Stepwise substitutions in a minibinder against a phage homing endonuclease

The target is a homing endonuclease LAGLIDADG domain-containing protein from an uncultured Caudovirales phage.

Target sequence: MSKSTGKLHGEINYITDTQAAYIAGMIDADGTVTVGQGTTHLPQPMVLVVNTNYELIDWLKAVVGAGCAYRTKTSPTRPDQDQTKWNPVHRYQLTGLKAVSLLRLCMPYMIVKKQKAELVVQLPQRGRDFNIKCPDDLRVRAGEIRQAMLKLNHRGYIAPGYE

Starting binder sequence: SKKYSDEDAENKLNMIKHGGVDDLIDEVENLLYDIADDPDPPLTDQEIKDLKYILEQLKEFGSDALRNKTYEIAKKYYLQ

Predicted structure:
């Protein structure tokens, strides 16, 4: 008699190829593909998209069927801006295995952030027992992926063969 | 030294505050994973027990009635 709790363990909605291509364009243009920082566990995969249009962000959440959409303010970076006229930005956020699932579907259509996505989808996943510490070999592999991510950010990316 | 950058902590807390029930389940599981790997978590034994109870309630009933309590425990963990 238990009620369905929705999507678990990396499950997202079915996404058509057309939707995946459109979302890939959004991520490349206005999104972020990254990993969070944990002190004692594996880094958390993360996909972020920011836009002033709330309908686009709500659409993204509805199509993916997971993640959160919320309003936020960007920090003022221009002292001459009239703060009473700012439009708030809307933010879509997806983390963990669901972020990996979305990235796997979008990756064939991504260009700008494709290599980051390829690294993020390789992040190791730990077992589901909360009483067992994360195995050391998973931490080592996650560290290698995190270092590769930092390398892509640090010097600007140059595709292999163009150095 | 901080375990989480301000940005990382904010992102985790925003998923707890604004996510659906299945996102909340994932975030409570992630928090419990973090605690299991932490040699000195800044939470009481009762707070850890409460998180395990919250996870069972979320999975079994799908109610987000315990979201605010989850947020306060997570805030204590990620921002301490």

All structures and outcomes here are computed, with nothing measured in a lab.

Step 1 makes D26->I and D38->V in the starting binder. D26, in helix 2, forms a salt bridge with target K98, while loop residue D38 has no lasting partner. Upon these substitutions, the complex is predicted to form less readily. I26 rests against target K98 but cannot pair with its charge, a plausible cost. The starting sequence remains the working design.

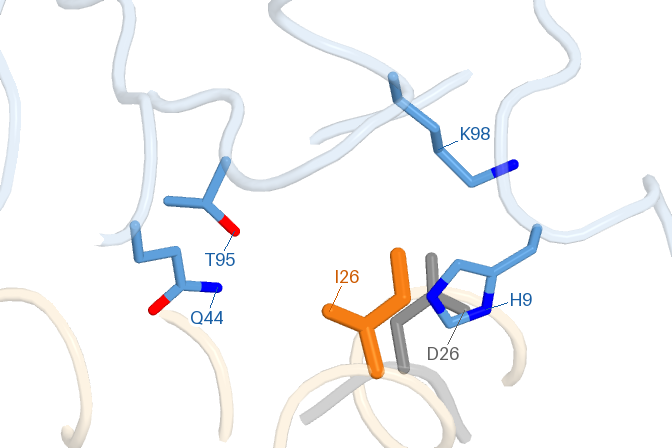
Binder D26->I near target H9, Q44, T95 and K98, with the old side chain gray, the new one orange and target residues blue. Throughout, dashed lines are the polar contacts of just the one model drawn; only those that persist from model to model count as bonds in the text.

Step 2 tries E29->K and K59->E. E29, in helix 2, pairs with target R128 and touches target F130; K59, in helix 3, makes no regular contact. This variant should bind about as well as the working design. K29 puts like charge beside target R128 and E59 finds no partner, so the contacts do not explain the tolerance. Neither is kept.

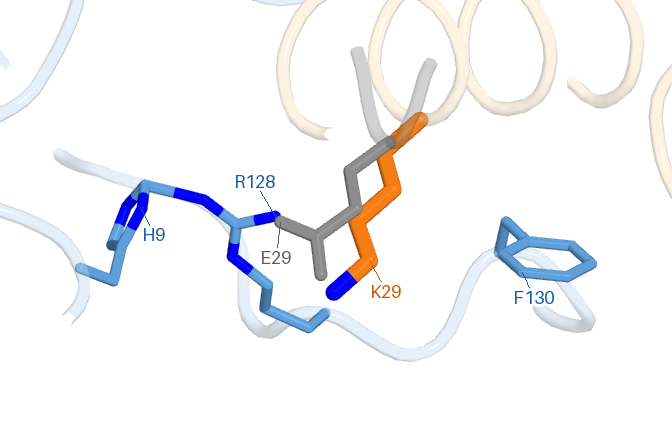
Binder E29->K with target H9, R128 and F130.

Step 3 makes N30->D and A36->V in helix 2, where N30 grazes target Q44 and A36 scarcely reaches target F130 and K133. All told, the variant is predicted to bind more strongly. D30 hydrogen-bonds to target Q44, and V36 settles against target F130 and K133. The larger nonpolar side chain probably fills this patch better, though either substitution could be responsible. Both carry forward.

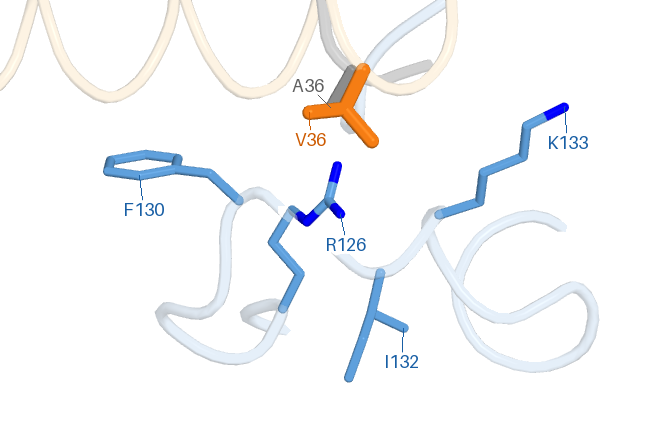
Binder A36->V with target R126, F130, I132 and K133.

Step 4 combines N14->D, D26->E and F61->Y. N14, in helix 1, hydrogen-bonds to target Y70, D26 now engages target H9 as well as K98, and F61 brushes target T5. In the model, these substitutions weaken binding and are dropped. D14 keeps its contacts, while E26 retains the salt bridge but loses target H9, suggesting that the longer acid fits less well.

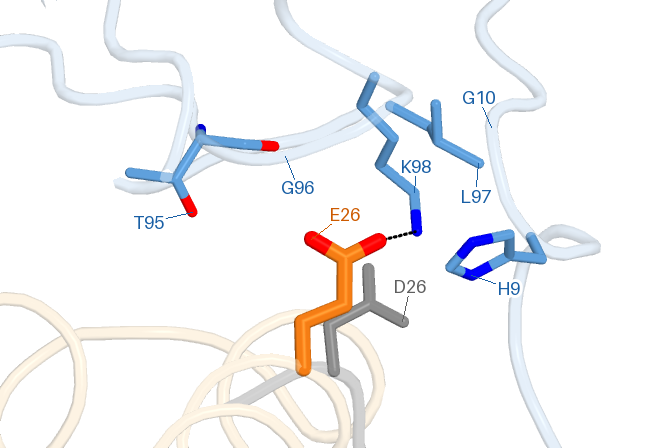
Binder D26->E with target H9, T95 and K98.

Step 5 introduces E56->K and K59->E in helix 3 and Y77->F in helix 4. E56 has no stable contact, K59 skims target T5, and Y77 skims target T40. The binding prediction is improved, and all three enter the working design. This time E59 forms a salt bridge with target R128, while K56 and F77 stay off the interface. The added charge pair may help, but its effect is not isolated.

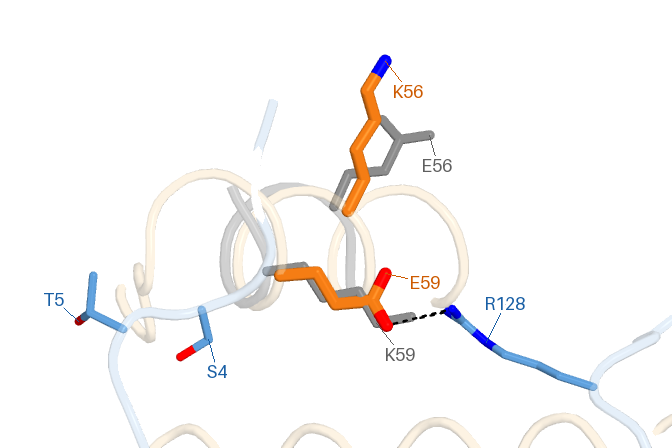
Binder K59->E and E56->K with target S4, T5 and R128.

Step 6 tries H18->F, L32->F and E60->R. H18, in helix 1, lies against target C68 and Y70, L32 in helix 2 meets target F130, and E60 has no partner. With these substitutions, the complex is expected to form less readily, and none is kept. Both phenylalanines retain the old neighbors, but binder K12 loses its hydrogen bond to target Q44. The added bulk may shift the fit.

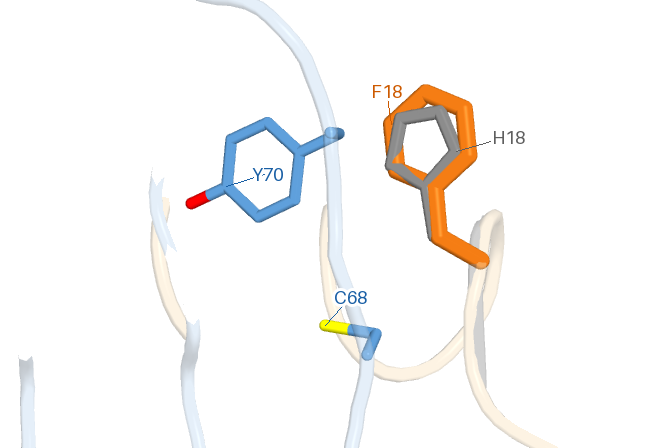
Binder H18->F with target C68 and Y70.

Step 7 makes N14->G and Y33->A. N14 hydrogen-bonds to target Y70, and Y33, in helix 2, lies across target R126, R128 and F130. The variant should bind far less tightly than the working design and is discarded. G14 loses the hydrogen bond, and A33 reaches only target R126. Lost packing is a likely cause, and glycine may also loosen helix 1.

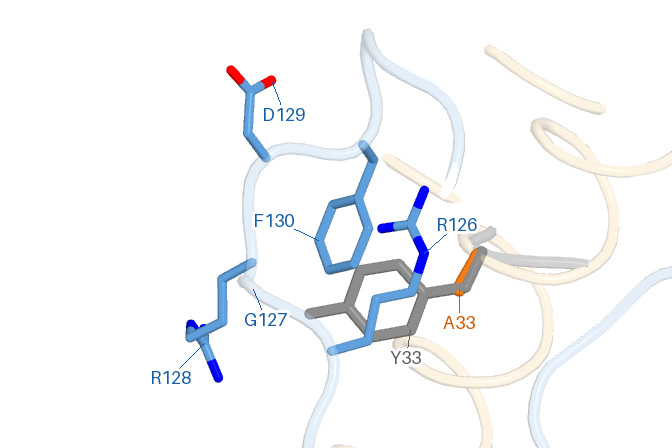
Binder Y33->A with target R126, R128 and F130.

Step 8 pairs N11->E with L58->N. N11, in helix 1, touches target M46 and hydrogen-bonds to target R91 and Q93; L58, in helix 3, is off the interface. Overall, predicted binding is much weaker, and both are dropped. E11 forms a seemingly favorable salt bridge with target R91, but binder E59 loses target R128. Replacing a nonpolar leucine with asparagine may unsettle helix 3.

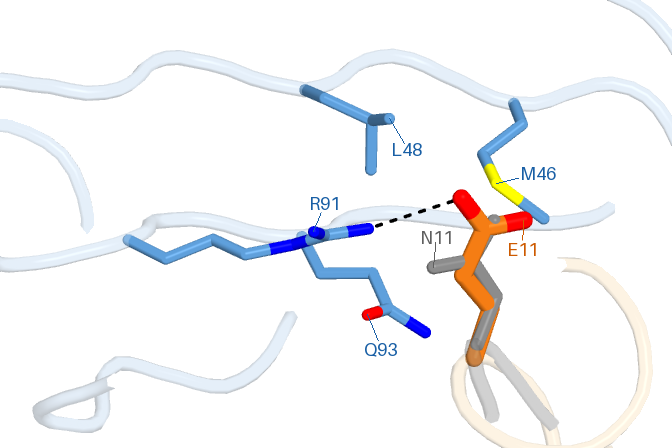
Binder N11->E with target M46, L48, R91 and Q93.

Step 9 makes D23->E, I25->M and E59->I. In helix 2, D23 hydrogen-bonds to the backbone of target G67 and I25 has no regular partner; E59 pairs with target R128. The substitutions leave modelled binding about as it is and are not adopted. E23 keeps the backbone bond, M25 grazes target S4, and I59 gives up the salt bridge, which therefore seems dispensable.

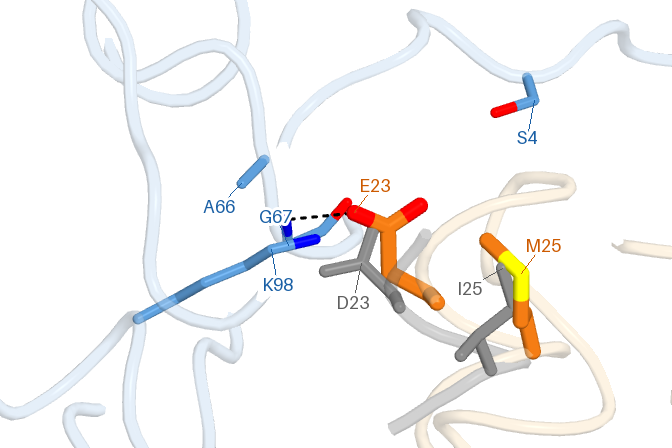
Binder D23->E and I25->M with target S4, A66, G67 and K98.

Step 10 tries K3->R, Y4->H and Y33->L. In the binder's opening loop, K3 touches target T39 and Y4 touches target Q37 and G38; Y33 covers target R126, R128 and F130. The computed binding call is essentially unchanged, so the working design stays. R3 and H4 make only glancing contact, but L33 keeps the tyrosine's partners and adds target H41. Nonpolar bulk may matter more here than an aromatic ring.

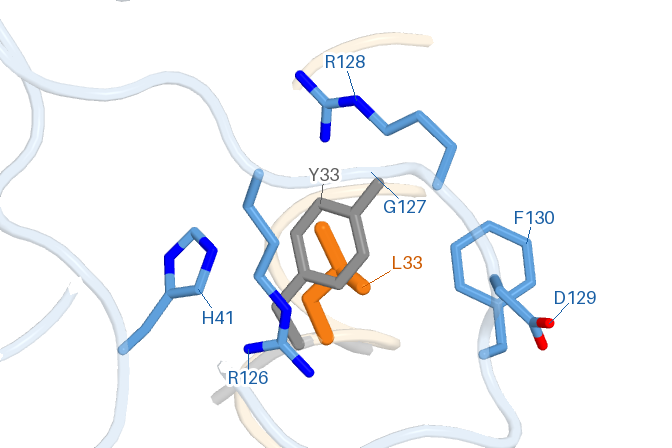
Binder Y33->L with target H41, R126, R128 and F130.

Step 11 combines D8->E, V36->A and E59->I. D8, in helix 1, hydrogen-bonds to the backbone of target Q37, V36 sits against target F130, N131 and I132, and E59 pairs with target R128. Upon these changes, the modelled complex forms far less readily, and none is retained. E8 adds a backbone bond to target G38, I59 loses the salt bridge, and A36 hardly reaches the target. Since step 9 tolerates I59, suspicion falls on the smaller A36 or the longer E8.

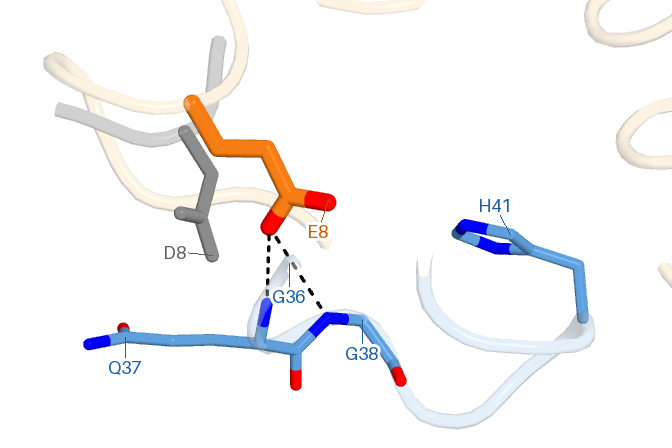
Binder D8->E with target G36, Q37, G38 and H41.

Step 12 makes K12->L and V36->I. K12, in helix 1, hydrogen-bonds to target Q44, and V36 contacts the target's F130 loop. This variant should bind much less tightly and is set aside. L12 cannot make the hydrogen bond, and nearby binder M15 loses target G67 and L94. I36 keeps target F130 but trades target N131 and I132 for K133. Either site could account for the decline.

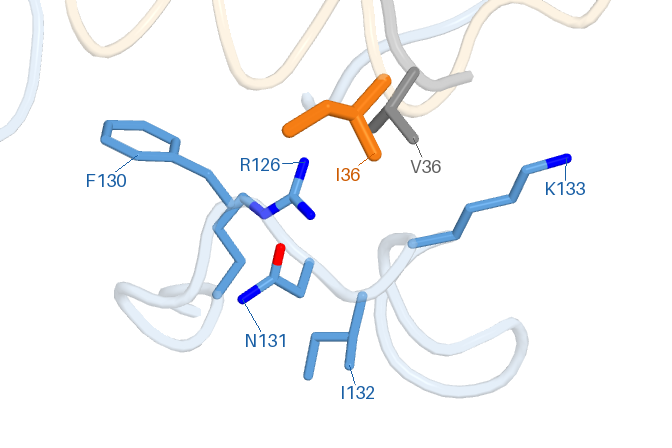
Binder V36->I with target F130, N131, I132 and K133.

Step 13 introduces Y4->K, I25->A and E29->D. Y4 lies against target Q37 and G38, I25 is off the interface, and E29 engages target R128 and F130. Taken together, these give far weaker predicted binding and are dropped. D29 preserves the salt bridge, while K4 only brushes target Q37. Lost loop contact may contribute, as may poorer packing within the binder around A25.

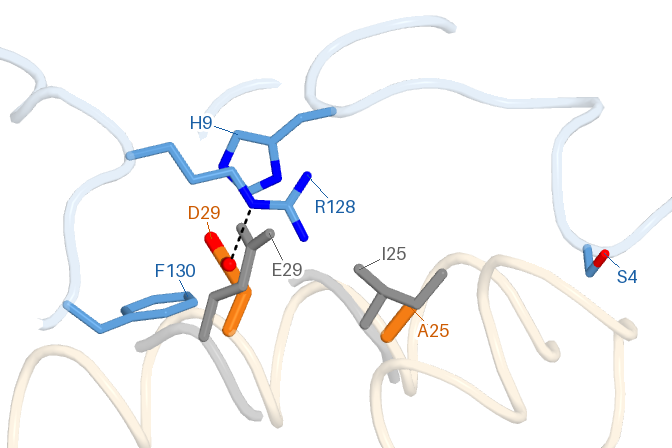
Binder E29->D and I25->A with target S4, H9, R128 and F130.

Step 14 makes Y4->R, D22->S and I35->V. Y4 touches target Q37 and G38; in helix 2, D22 contacts target G6 and K7, and I35 has no lasting partner. These substitutions strengthen predicted binding, and all join the working design. R4 hydrogen-bonds to target T40 and the backbone of target G38, while the S22 backbone bonds to target K98. Binder D8 and K12 also gain contact with target G38, suggesting a closer fit along that loop.

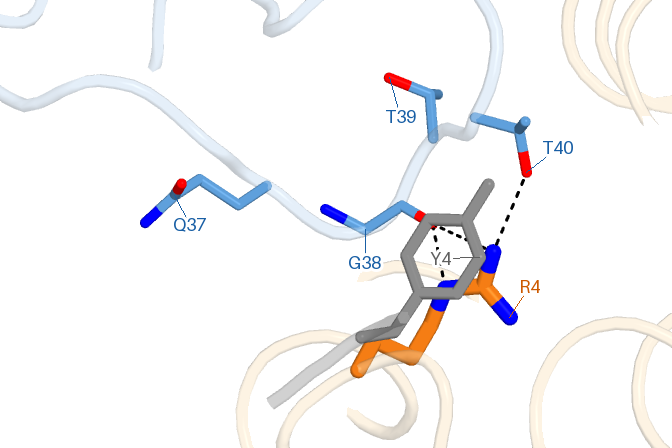
Binder Y4->R with target Q37, G38, T39 and T40.

Step 15 tries D8->E, L32->E and E59->W. D8 contacts target Q37 and G38, L32 meets target F130, and E59 pairs with target R128. The prediction is greatly weakened binding, and nothing is kept. The variant cannot be placed reliably on the target, so its contacts are unknown. A charge facing the nonpolar ring of target F130 is one possible cause.

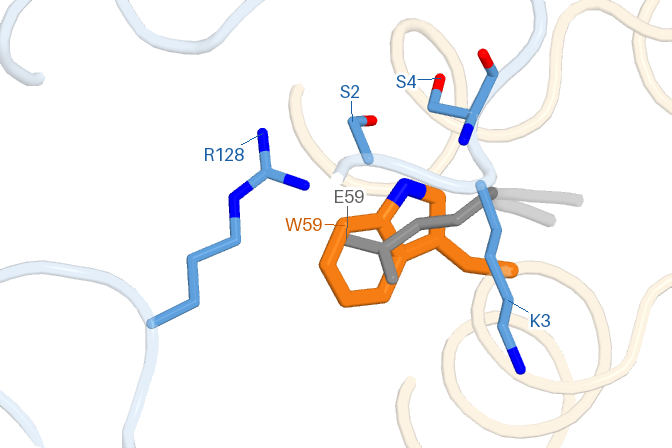
Binder E59->W with target S2, K3, S4 and R128.

Step 16 combines R4->Y, V36->N and L79->K. R4 hydrogen-bonds to target G38 and T40, V36 rests on target F130, I132 and K133, and L79, in helix 4, is off the interface. With these substitutions, the complex is predicted to form less readily, so the working design stands. Y4 loses the hydrogen bond to target G38. N36 gains bonds to the backbone of target F130 and I132, but these may not repay the cost of burying a polar group.

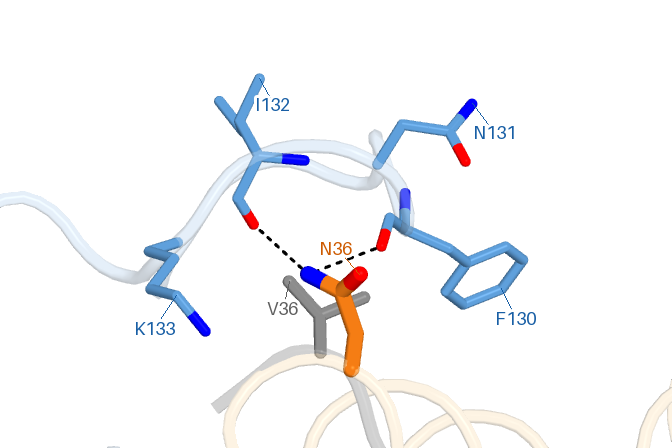
Binder V36->N with target F130, N131, I132 and K133.

The best design comes from step 14 and carries Y4->R, D22->S, N30->D, I35->V, A36->V, E56->K, K59->E and Y77->F. Its interface is modelled with confidence, and it is predicted to bind far better than the start.

Final binder sequence: SKKRSDEDAENKLNMIKHGGVSDLIDEVEDLLYDVVDDPDPPLTDQEIKDLKYILKQLEEFGSDALRNKTYEIAKKFYLQ

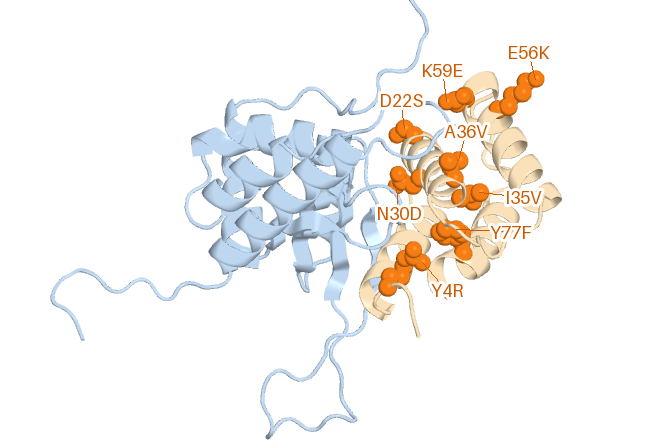
The whole final complex, with the target pale blue, the binder pale orange and side chains that differ from the start as orange spheres.

The predictions favor nonpolar cover around target F130, supplied by binder L32, Y33, V36 and L55. Position 33 appears to need bulk, with tyrosine or leucine serving. Position 36 appears to suit valine, as variants with alanine, isoleucine or asparagine fare worse. Every step changes several residues, so these preferences are inferences.

Around that patch, the predictions favor acids facing the target's basic residues: binder D26 with target K98, and binder D37 with target R126 and R139. Both replacements of D26 accompany weaker predicted binding, whereas the salt bridges from binder E29 and E59 to target R128 each seem expendable. The target loop from Q37 to H41 takes hydrogen bonds from binder R4, D8, D30 and D34. Against the target's strands, helix 1 offers N11 and N14 for hydrogen bonding and M15 and H18 for packing.

The predictions argue against shrinking binder positions 33 or 36, putting polar side chains at 32 or 36, and lengthening the aspartates at 8 or 26. They also suggest keeping binder I25 and L58, which may support the fold. Added hydrogen bonds or salt bridges alone do not ensure better predicted binding.